The target is the heavy metal-binding domain-containing protein from Limosilactobacillus.

Target sequence: MEAVDEITLTTTEKIPENDYRIIGLVFGTATGEEKASAHEQAIKVLRDKAKRVGADVVVAMRFESTSSIVTAYGTAVKIVK

Starting nanobody, numbered sequentially along the chain: QVQLVESGGGLVQAGGSLRLSCAASGSTLSGYAFGWYRQAPGKQRELVAAIMASGSTKYGDFVKGRFTISRGNAKNTVYLQMNSLSVEDTAVYYCAAVLLNDDDVQQNYWGQGTQVTVSS

Predicted structure:
């Protein structure tokens, strides 16, 4: 069984780890008629974008929505061990 | 490639105000989100404010209504109005920009930073 890569998302601005490096803003968008499904899809896209920039965590995560678009966004960080 | 230049930093007394500007240049800036980050000596860089291409805004918890991020009419300049400043706001302030695009790697562009120093 292969492990699933999973970027940690949090709405808090900080994480308990000692040190981390800011990568920057990341976001994921989704469209759809059903907002709950669009939120889940936006989170999936956000995780992918965060992974592609080398992040371990997205902090200060929020949603923005318009009538047809849901965006999940936050600050991507890399934990420094 | 996007180039960002911050300005408007300086020395201010506690309780005072400053307005930071971030001038962005590049071939196409529509669709970009912008953010202000800050880094005080010995501390991690932290989000101050972000503004989406839609105009939606987000602020760090420490802002507590004192700061306002906005975008200029041409959408190539981003501002941070900073009111009720305290010594804890002393830091280098950085502008960041990223294209709101699902299809590519979301590279953030950063300015050089502008120093804000709040004296008691």
């Amino acid at each position: 069984m292969e492990a699933v890569d999973e970027i940690t998302l949090t709405t808090t601005e900080k994480i308990p780890e000692n040190d981390y490096r800011i990568i920057g803003l990341v976001f994921g968008t989704a469209t759809g008629e059903e907002k709950a499904s669009a939120h889940e899809q936006a989170i999936k896209v956000l995780r992918d974008k965060a992974k592609r920039v080398g992040a371990d965590v997205v902090v200060a995560m929020r949603f923005e929505s318009t009538s047809s678009i849901v965006t999940a966004y936050g600050t991507a960080v890399k934990i420094v061990k | 490639q996007v180039q960002l230049v911050e300005s408007g930093g300086g020395l201010v007394q506690a309780g005072g105000s400053l307005r930071l500007s971030c001038a962005a240049s590049g071939s196409t800036l529509s669709g970009y989100a912008f953010g202000w980050y800050r880094q005080a000596p010995g501390k991690q860089r932290e989000l101050v404010a972000a503004i989406m291409a839609s105009g939606s805004t987000k602020y760090g918890d420490f802002v507590k209504g004192r700061f306002t991020i906005s975008r200029g009419n041409a959408k190539n300049t981003v501002y941070l109005q900073m009111n009720s400043l305290s010594v804890e706001d002393t830091a280098v302030y950085y502008c960041a920009a990223v294209l709101l695009n699902d299809d590519d790697v979301q590279q953030n562009y950063w300015g050089q930073g502008t120093q804000v120093t709040v004296s008691s």

All structures and binding outcomes here come from prediction, and none has been measured.

Trial 1 makes the edits D102E/D104G in the binder's CDR3, where both aspartates hydrogen-bond through their backbones to target K49. The variant's predicted affinity is greatly decreased relative to the start, which remains the working design. No reliable pose emerges, so there are no new contacts to read. Glycine allows a backbone much more freedom, and it may loosen this loop, but its effect cannot be separated from that of D102E.

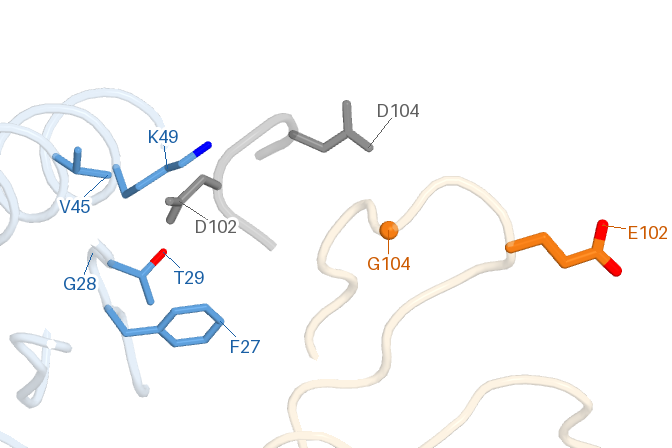
D102E/D104G laid onto the earlier pose, with old side chains in gray, new ones in orange and target residues, including F27, T29 and K49, in blue. These views use one predicted model apiece and draw its polar contacts as dashes; the discussion ignores those that don't recur across predictions.

Trial 2 combines L100E/V105P/N108Y, also in CDR3. On the target, L100 rests against F27, V105 grazes R52 and V53, and N108 lies on G24 and L25, hydrogen-bonding to the L25 backbone. This variant gains predicted affinity and becomes the working design. Y108 keeps those contacts and adds target I23 and V53, while E100 still meets target F27 and P105 has no steady partner. A ring covering more nonpolar surface is a plausible reason, though credit belongs to the three edits together.

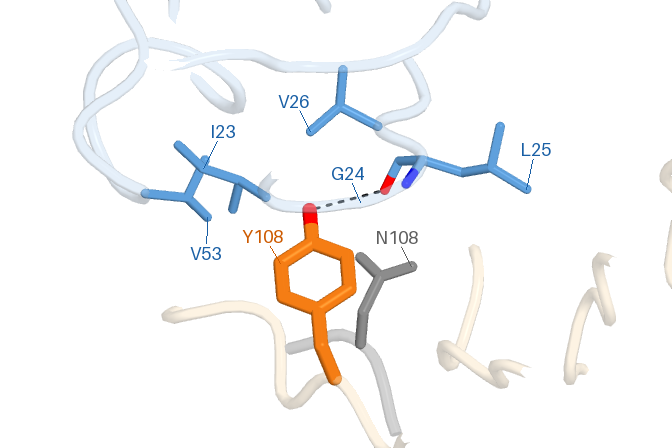
N108Y beside target I23, G24, L25 and V53.

Trial 3 tries E100Q/Y108I, changing the glutamate against target F27 and the tyrosine over target I23, G24, L25 and V53. Introducing the pair is predicted to lower binding sharply, and it is dropped. The binder can no longer be placed with confidence. A branched isoleucine may be a poor substitute for a flat ring, and the loss of a negative charge could also matter.

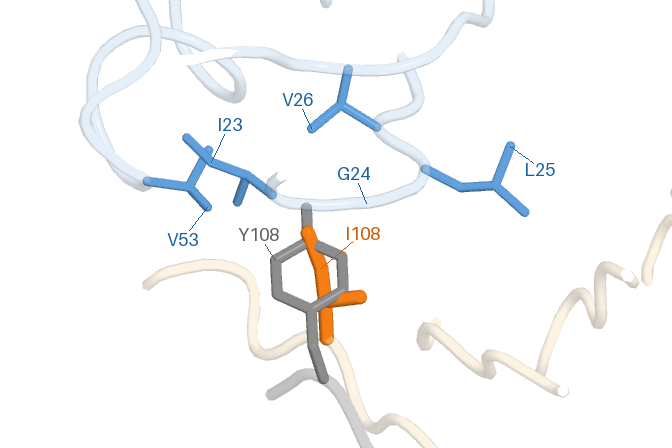
Y108I with target I23 to V26 and V53.

Trial 4 is A33Y in CDR1, where the alanine's methyl group touches target F27. In the prediction, A33Y appears to impair binding severely, so alanine stays. There is no dependable pose to inspect. Since even alanine reaches the target's ring, the likely difficulty is a lack of room for tyrosine.

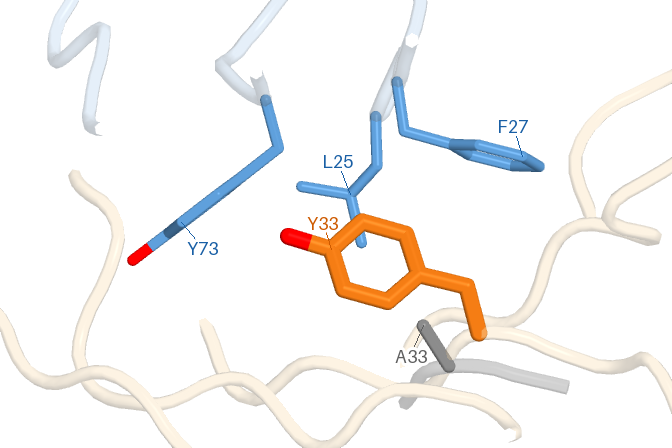
A33Y near target L25, F27 and Y73.

Trial 5 makes D103N at a CDR3 residue that only brushes R52 on the target's helix. Computed affinity is decreased relative to the working design, which keeps its aspartate. N103 gains a backbone hydrogen bond to target R52, so the contacts alone do not explain the decline. Asparagine has nearly the same shape without the charge, which suggests that attraction to the target's basic K49 and R52 is useful here.

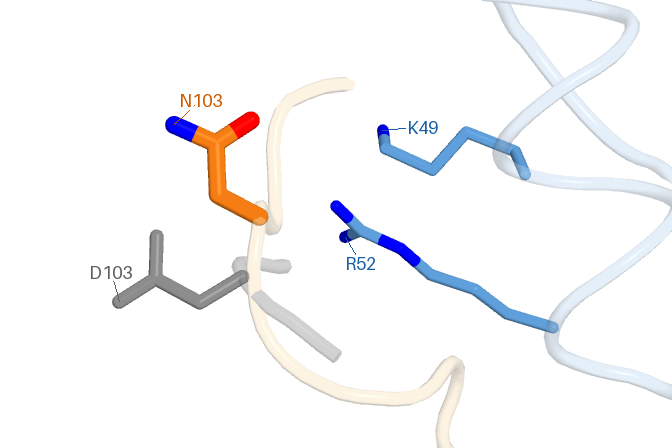
D103N with target K49 and R52.

Trial 6 is V98E, at a CDR3 valine that now lies just within reach of target L25 and F27. The V98E variant loses predicted affinity and is set aside. E98 presses against target F27, while binder Q44 loses hydrogen bonds to target N18 and Y20, and binder R45 leaves target I22. Placing a carboxylate beside nonpolar side chains probably costs more in lost hydration than the closer contact returns.

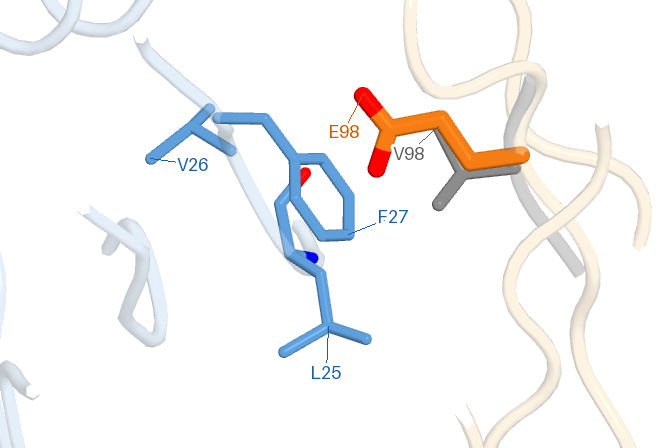
V98E beside target L25, V26 and F27.

Trial 7 makes D102S, at an aspartate that has only glancing contact with target K49 in the working design. Introducing D102S is expected to raise binding, and the edit is carried forward. The S102 backbone hydrogen-bonds to target K49, and further bonds form from binder N101 to target T29 and from binder K58 to the backbone of target A60. Because serine makes its bond through the main chain, the benefit may come from how it lets the loop settle.

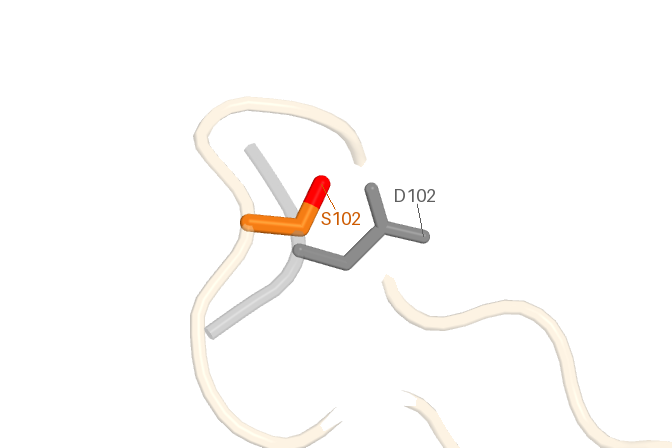
D102S, with no target residue close enough to be drawn.

Trial 8 tries K58M/S102D. In CDR2, K58 bonds to the backbone of target A60 and lies against target Y73, close to the like charge of target R62; S102 holds its backbone bond to target K49. The pair appears to impair modelled binding heavily and is not kept. M58 lies against target R62 and Y73, but D102 hardly reaches K49, and binder N101 loses its bond to target T29. This reverses the loop contacts gained with serine and casts suspicion on S102D, although methionine's share is unknown.

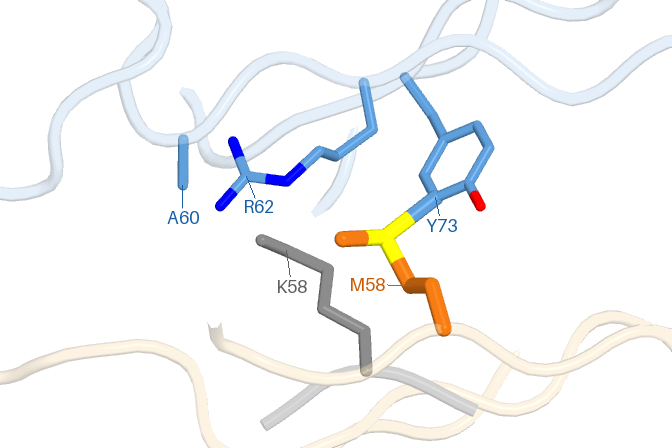
K58M among target A60, R62 and Y73.

Trial 9 is V98F, again replacing the valine that skims target L25 and F27. Predicted affinity falls far below that of the working design, and valine stays. F98 contacts target G24 and L25, and the framework gains contacts, but in CDR2, M52 leaves target Y73 and K58 loses its bond to target A60. The ring may push the binder out of its preferred seating. Together with V98E, this suggests that the position suits a small side chain.

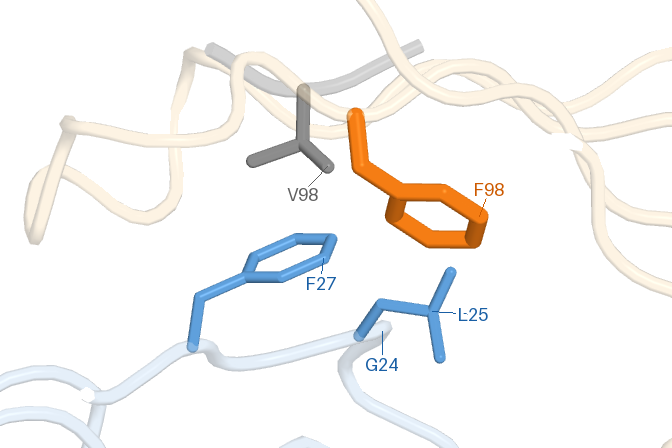
V98F near target G24, L25 and F27.

Trial 10 makes Y108F, removing only the hydroxyl from the tyrosine that covers target I23, G24, L25 and V53 and bonds to the L25 backbone. The Y108F variant loses a great deal of predicted affinity and is discarded. F108 still touches target I23, G24 and V53, but both the packing and the hydrogen bond with L25 disappear. This single edit isolates the hydroxyl, which probably helps hold the residue against the target's strand.

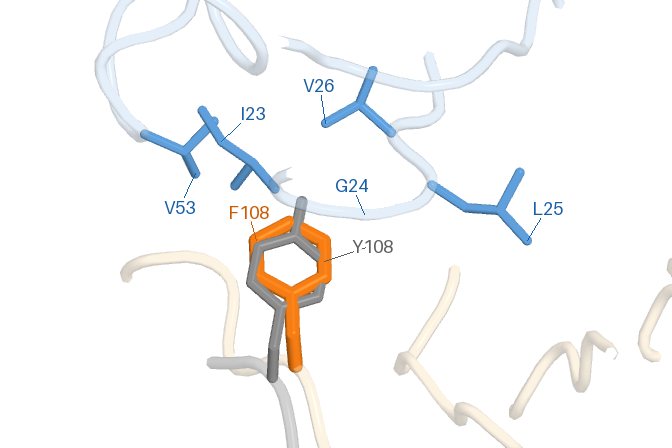
Y108F alongside target I23, G24, L25 and V53.

Trial 11 puts serine at two CDR3 positions with P105S/Y108S. P105 now leans on target R52, and Y108 spans the target patch from I23 to L25 and V53. Introducing both serines is predicted to lower binding greatly, so the working design stands. No trustworthy pose is found. Serine offers neither the reach of tyrosine nor the rigidity of proline, and either loss could contribute.

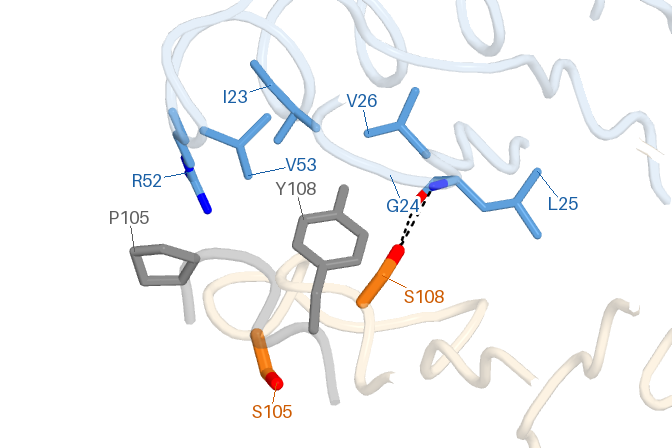
P105S/Y108S with target I23 to V26, R52 and V53.

Trial 12 combines D104E/Y108F. D104 has no lasting contact with the target, while Y108 has its usual patch and its bond to target L25. The combination appears to impair predicted binding severely and is left behind. The pose is too uncertain to give contacts. Y108F alone is already very costly, so little can be learned here about D104E.

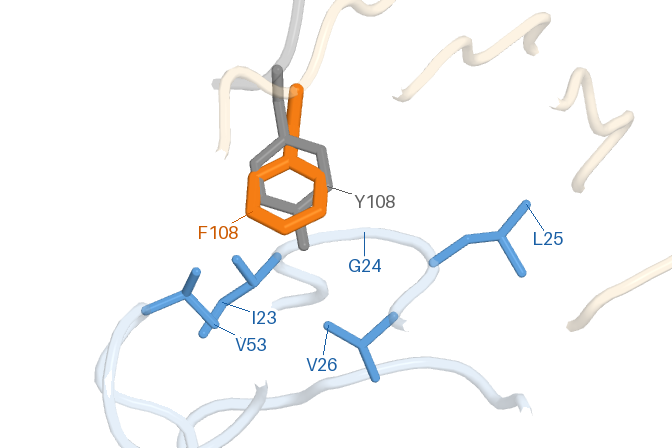
Y108F shown with target I23 to V26 and V53.

Trial 13 tries P105L/Y108T, replacing the proline on target R52 and the tyrosine across target I23, G24, L25 and V53. Modelled affinity is decreased relative to the working design, and neither edit is kept. T108 bonds to the target's L25 backbone but rests only on G24, while L105 reaches target R52 and V53. The decline is milder than in the other trials that replace Y108, perhaps because the hydrogen bond survives and leucine covers some of the vacated surface.

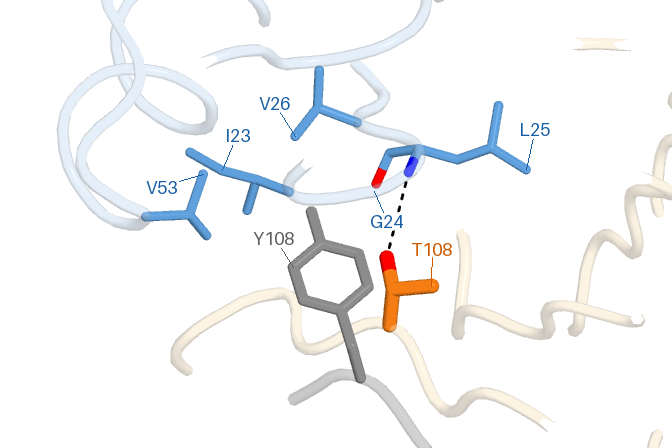
Y108T near target I23, G24, L25 and V53.

Trial 14 makes K58M/N101S. K58 still touches target Y73 and bonds to the backbone of target A60 near R62, and N101 hydrogen-bonds to target T29. This variant gains predicted affinity and becomes the working design. The pose shifts, with M58 lying against target F27, E64 and Y73 and S101 just brushing target K49. Binder Y37 moves from target I22 to L25 and T75, hydrogen-bonding to the latter. An uncharged side chain plausibly suits the target's aromatic pair and avoids repulsion from R62. Yet K58M fares badly alongside S102D, so its value may depend on the CDR3 loop that accompanies it.

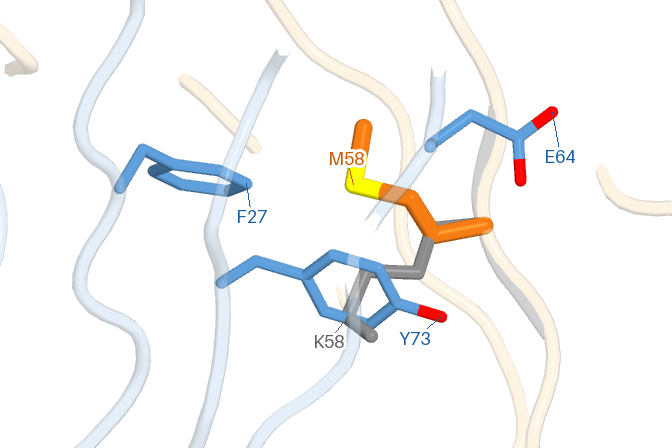
K58M with target F27, E64 and Y73, the old binder laid onto the new pose.

Trial 15 combines M58T/Y59T/S102D. M58 sits on target F27, E64 and Y73, Y59 grazes target Y73, and the S102 backbone bonds to target K49. Introducing the three is expected to lower binding steeply, and none is retained. The pose shifts again, leaving T58 with only target Y73 and T59 with no steady contact. D102 forms a salt bridge to target K49, but binder D103 loses its own, so one bridge merely replaces another. Thinner CDR2 packing is a likely contributor, as is the return of aspartate at 102.

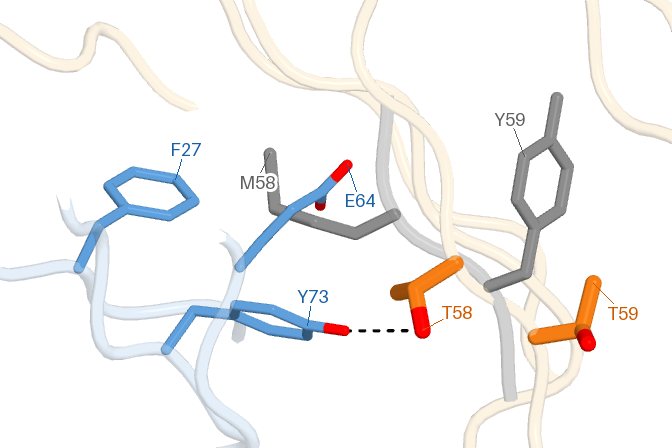
M58T/Y59T beside target F27, E64 and Y73.

Trial 16 makes T57R/M58F in CDR2, where T57 scarcely meets target E64 and M58 contacts target F27, E64 and Y73. The pair appears to improve computed binding, and both edits enter the working design. F58 keeps the methionine's partners and adds target T71, whereas R57 makes no consistent contact. A phenyl ring fitting against two target aromatics is the more visible explanation, though a longer-range effect of arginine is not excluded.

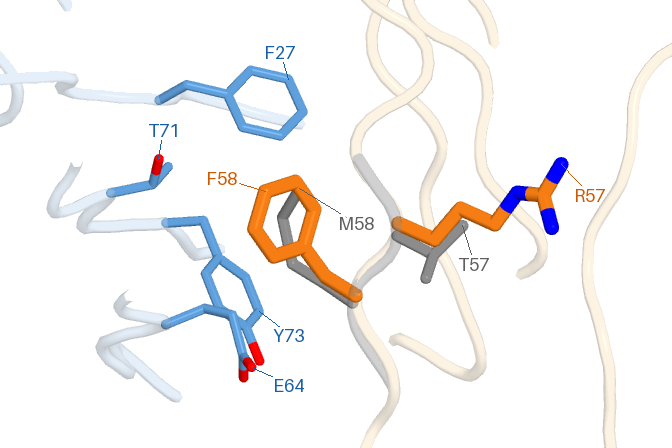
T57R/M58F with target F27, E64, T71 and Y73.

Trial 17 tries A50W/M52R/P105E. In CDR2, A50 touches target L25 and F27 and M52 touches target F27, while in CDR3, P105 lightly meets target V53. Predicted affinity is decreased relative to the working design, which is unchanged. In a shifted pose, W50 meets target L25 and Y73, and the binder's new R52 lies along target F27, T71 and Y73 with a salt bridge to E64. E105 finds no steady partner. Binder A33 leaves target F27, and binder Y37 loses target L25 and its bond to T75, so the added bulk may be displacing contacts that already fit.

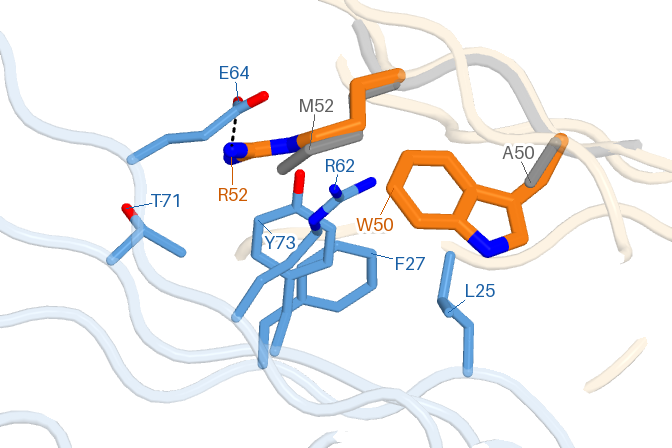
A50W/M52R near target L25, F27, E64, T71 and Y73, the old binder laid onto the new pose.

Trial 18 is M52L, at the methionine resting on target F27. The M52L variant keeps about the same predicted affinity, and the working design retains methionine. L52 also rests on F27, and binder E100 gains contact with that ring as A33 loses it; binder Y37 and L47 leave target L25. Either medium-sized nonpolar side chain seems able to serve here.

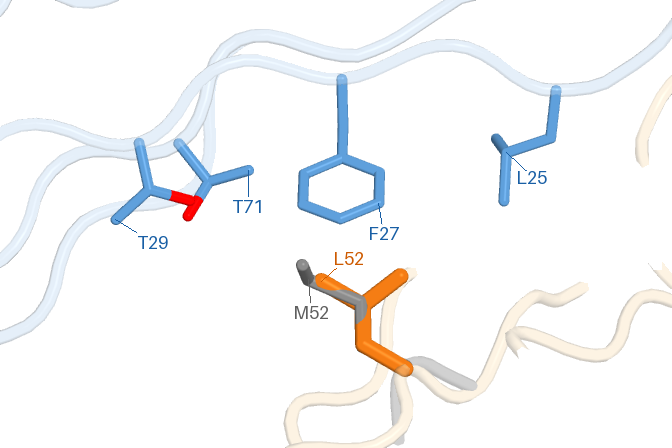
M52L among target L25, F27, T29 and T71.

The best design overall is the one from trial 16, which differs from the start by T57R/K58F/L100E/N101S/D102S/V105P/N108Y. It is predicted to bind far better than the starting nanobody, and its interface is modelled with confidence.

Final sequence: QVQLVESGGGLVQAGGSLRLSCAASGSTLSGYAFGWYRQAPGKQRELVAAIMASGSRFYGDFVKGRFTISRGNAKNTVYLQMNSLSVEDTAVYYCAAVLESSDDPQQYYWGQGTQVTVSS

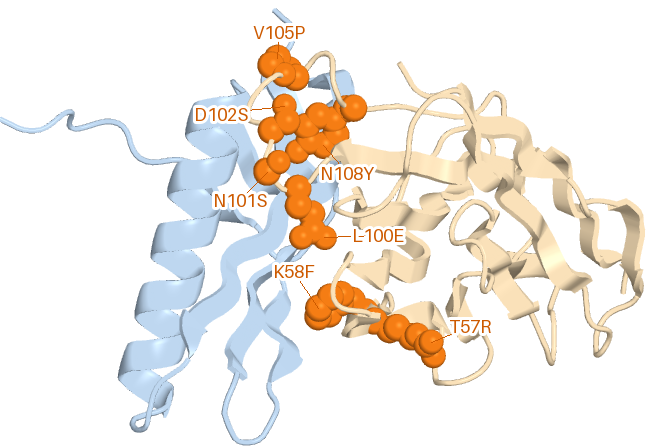
The whole final complex, with the target in pale blue, the binder in pale orange and side chains that differ from the start as orange spheres.

The predictions favor a binder that covers the nonpolar face of this target's strands with well-placed aromatics. The clearest preference is for tyrosine at binder position 108, spanning target I23, G24, L25 and V53 and bonding to the L25 backbone; even phenylalanine is a poor substitute. At 58 they favor phenylalanine against target F27, E64, T71 and Y73, though it is tested only together with R57. The binder's framework completes this surface, with Y37 on target L25 and T75, L47 on target L25 and Y73, and R45 and W110 on target I22.

Toward the target's helix, the predictions favor a polar CDR3 loop with its charge in particular places. Binder D103 forms salt bridges with target K49 and R52, while E100 and S102 bond to K49 through their backbones, and serine is preferred to aspartate at 102. Around target L25 and F27, they favor modest nonpolar side chains: alanine at binder 33 and 50, valine at 98, and methionine or leucine at 52. They argue against large rings at 33 or 98, glutamate at 98, removing the charge at 103, replacing Y108 and, less certainly, adding bulk at 50 and 52 together.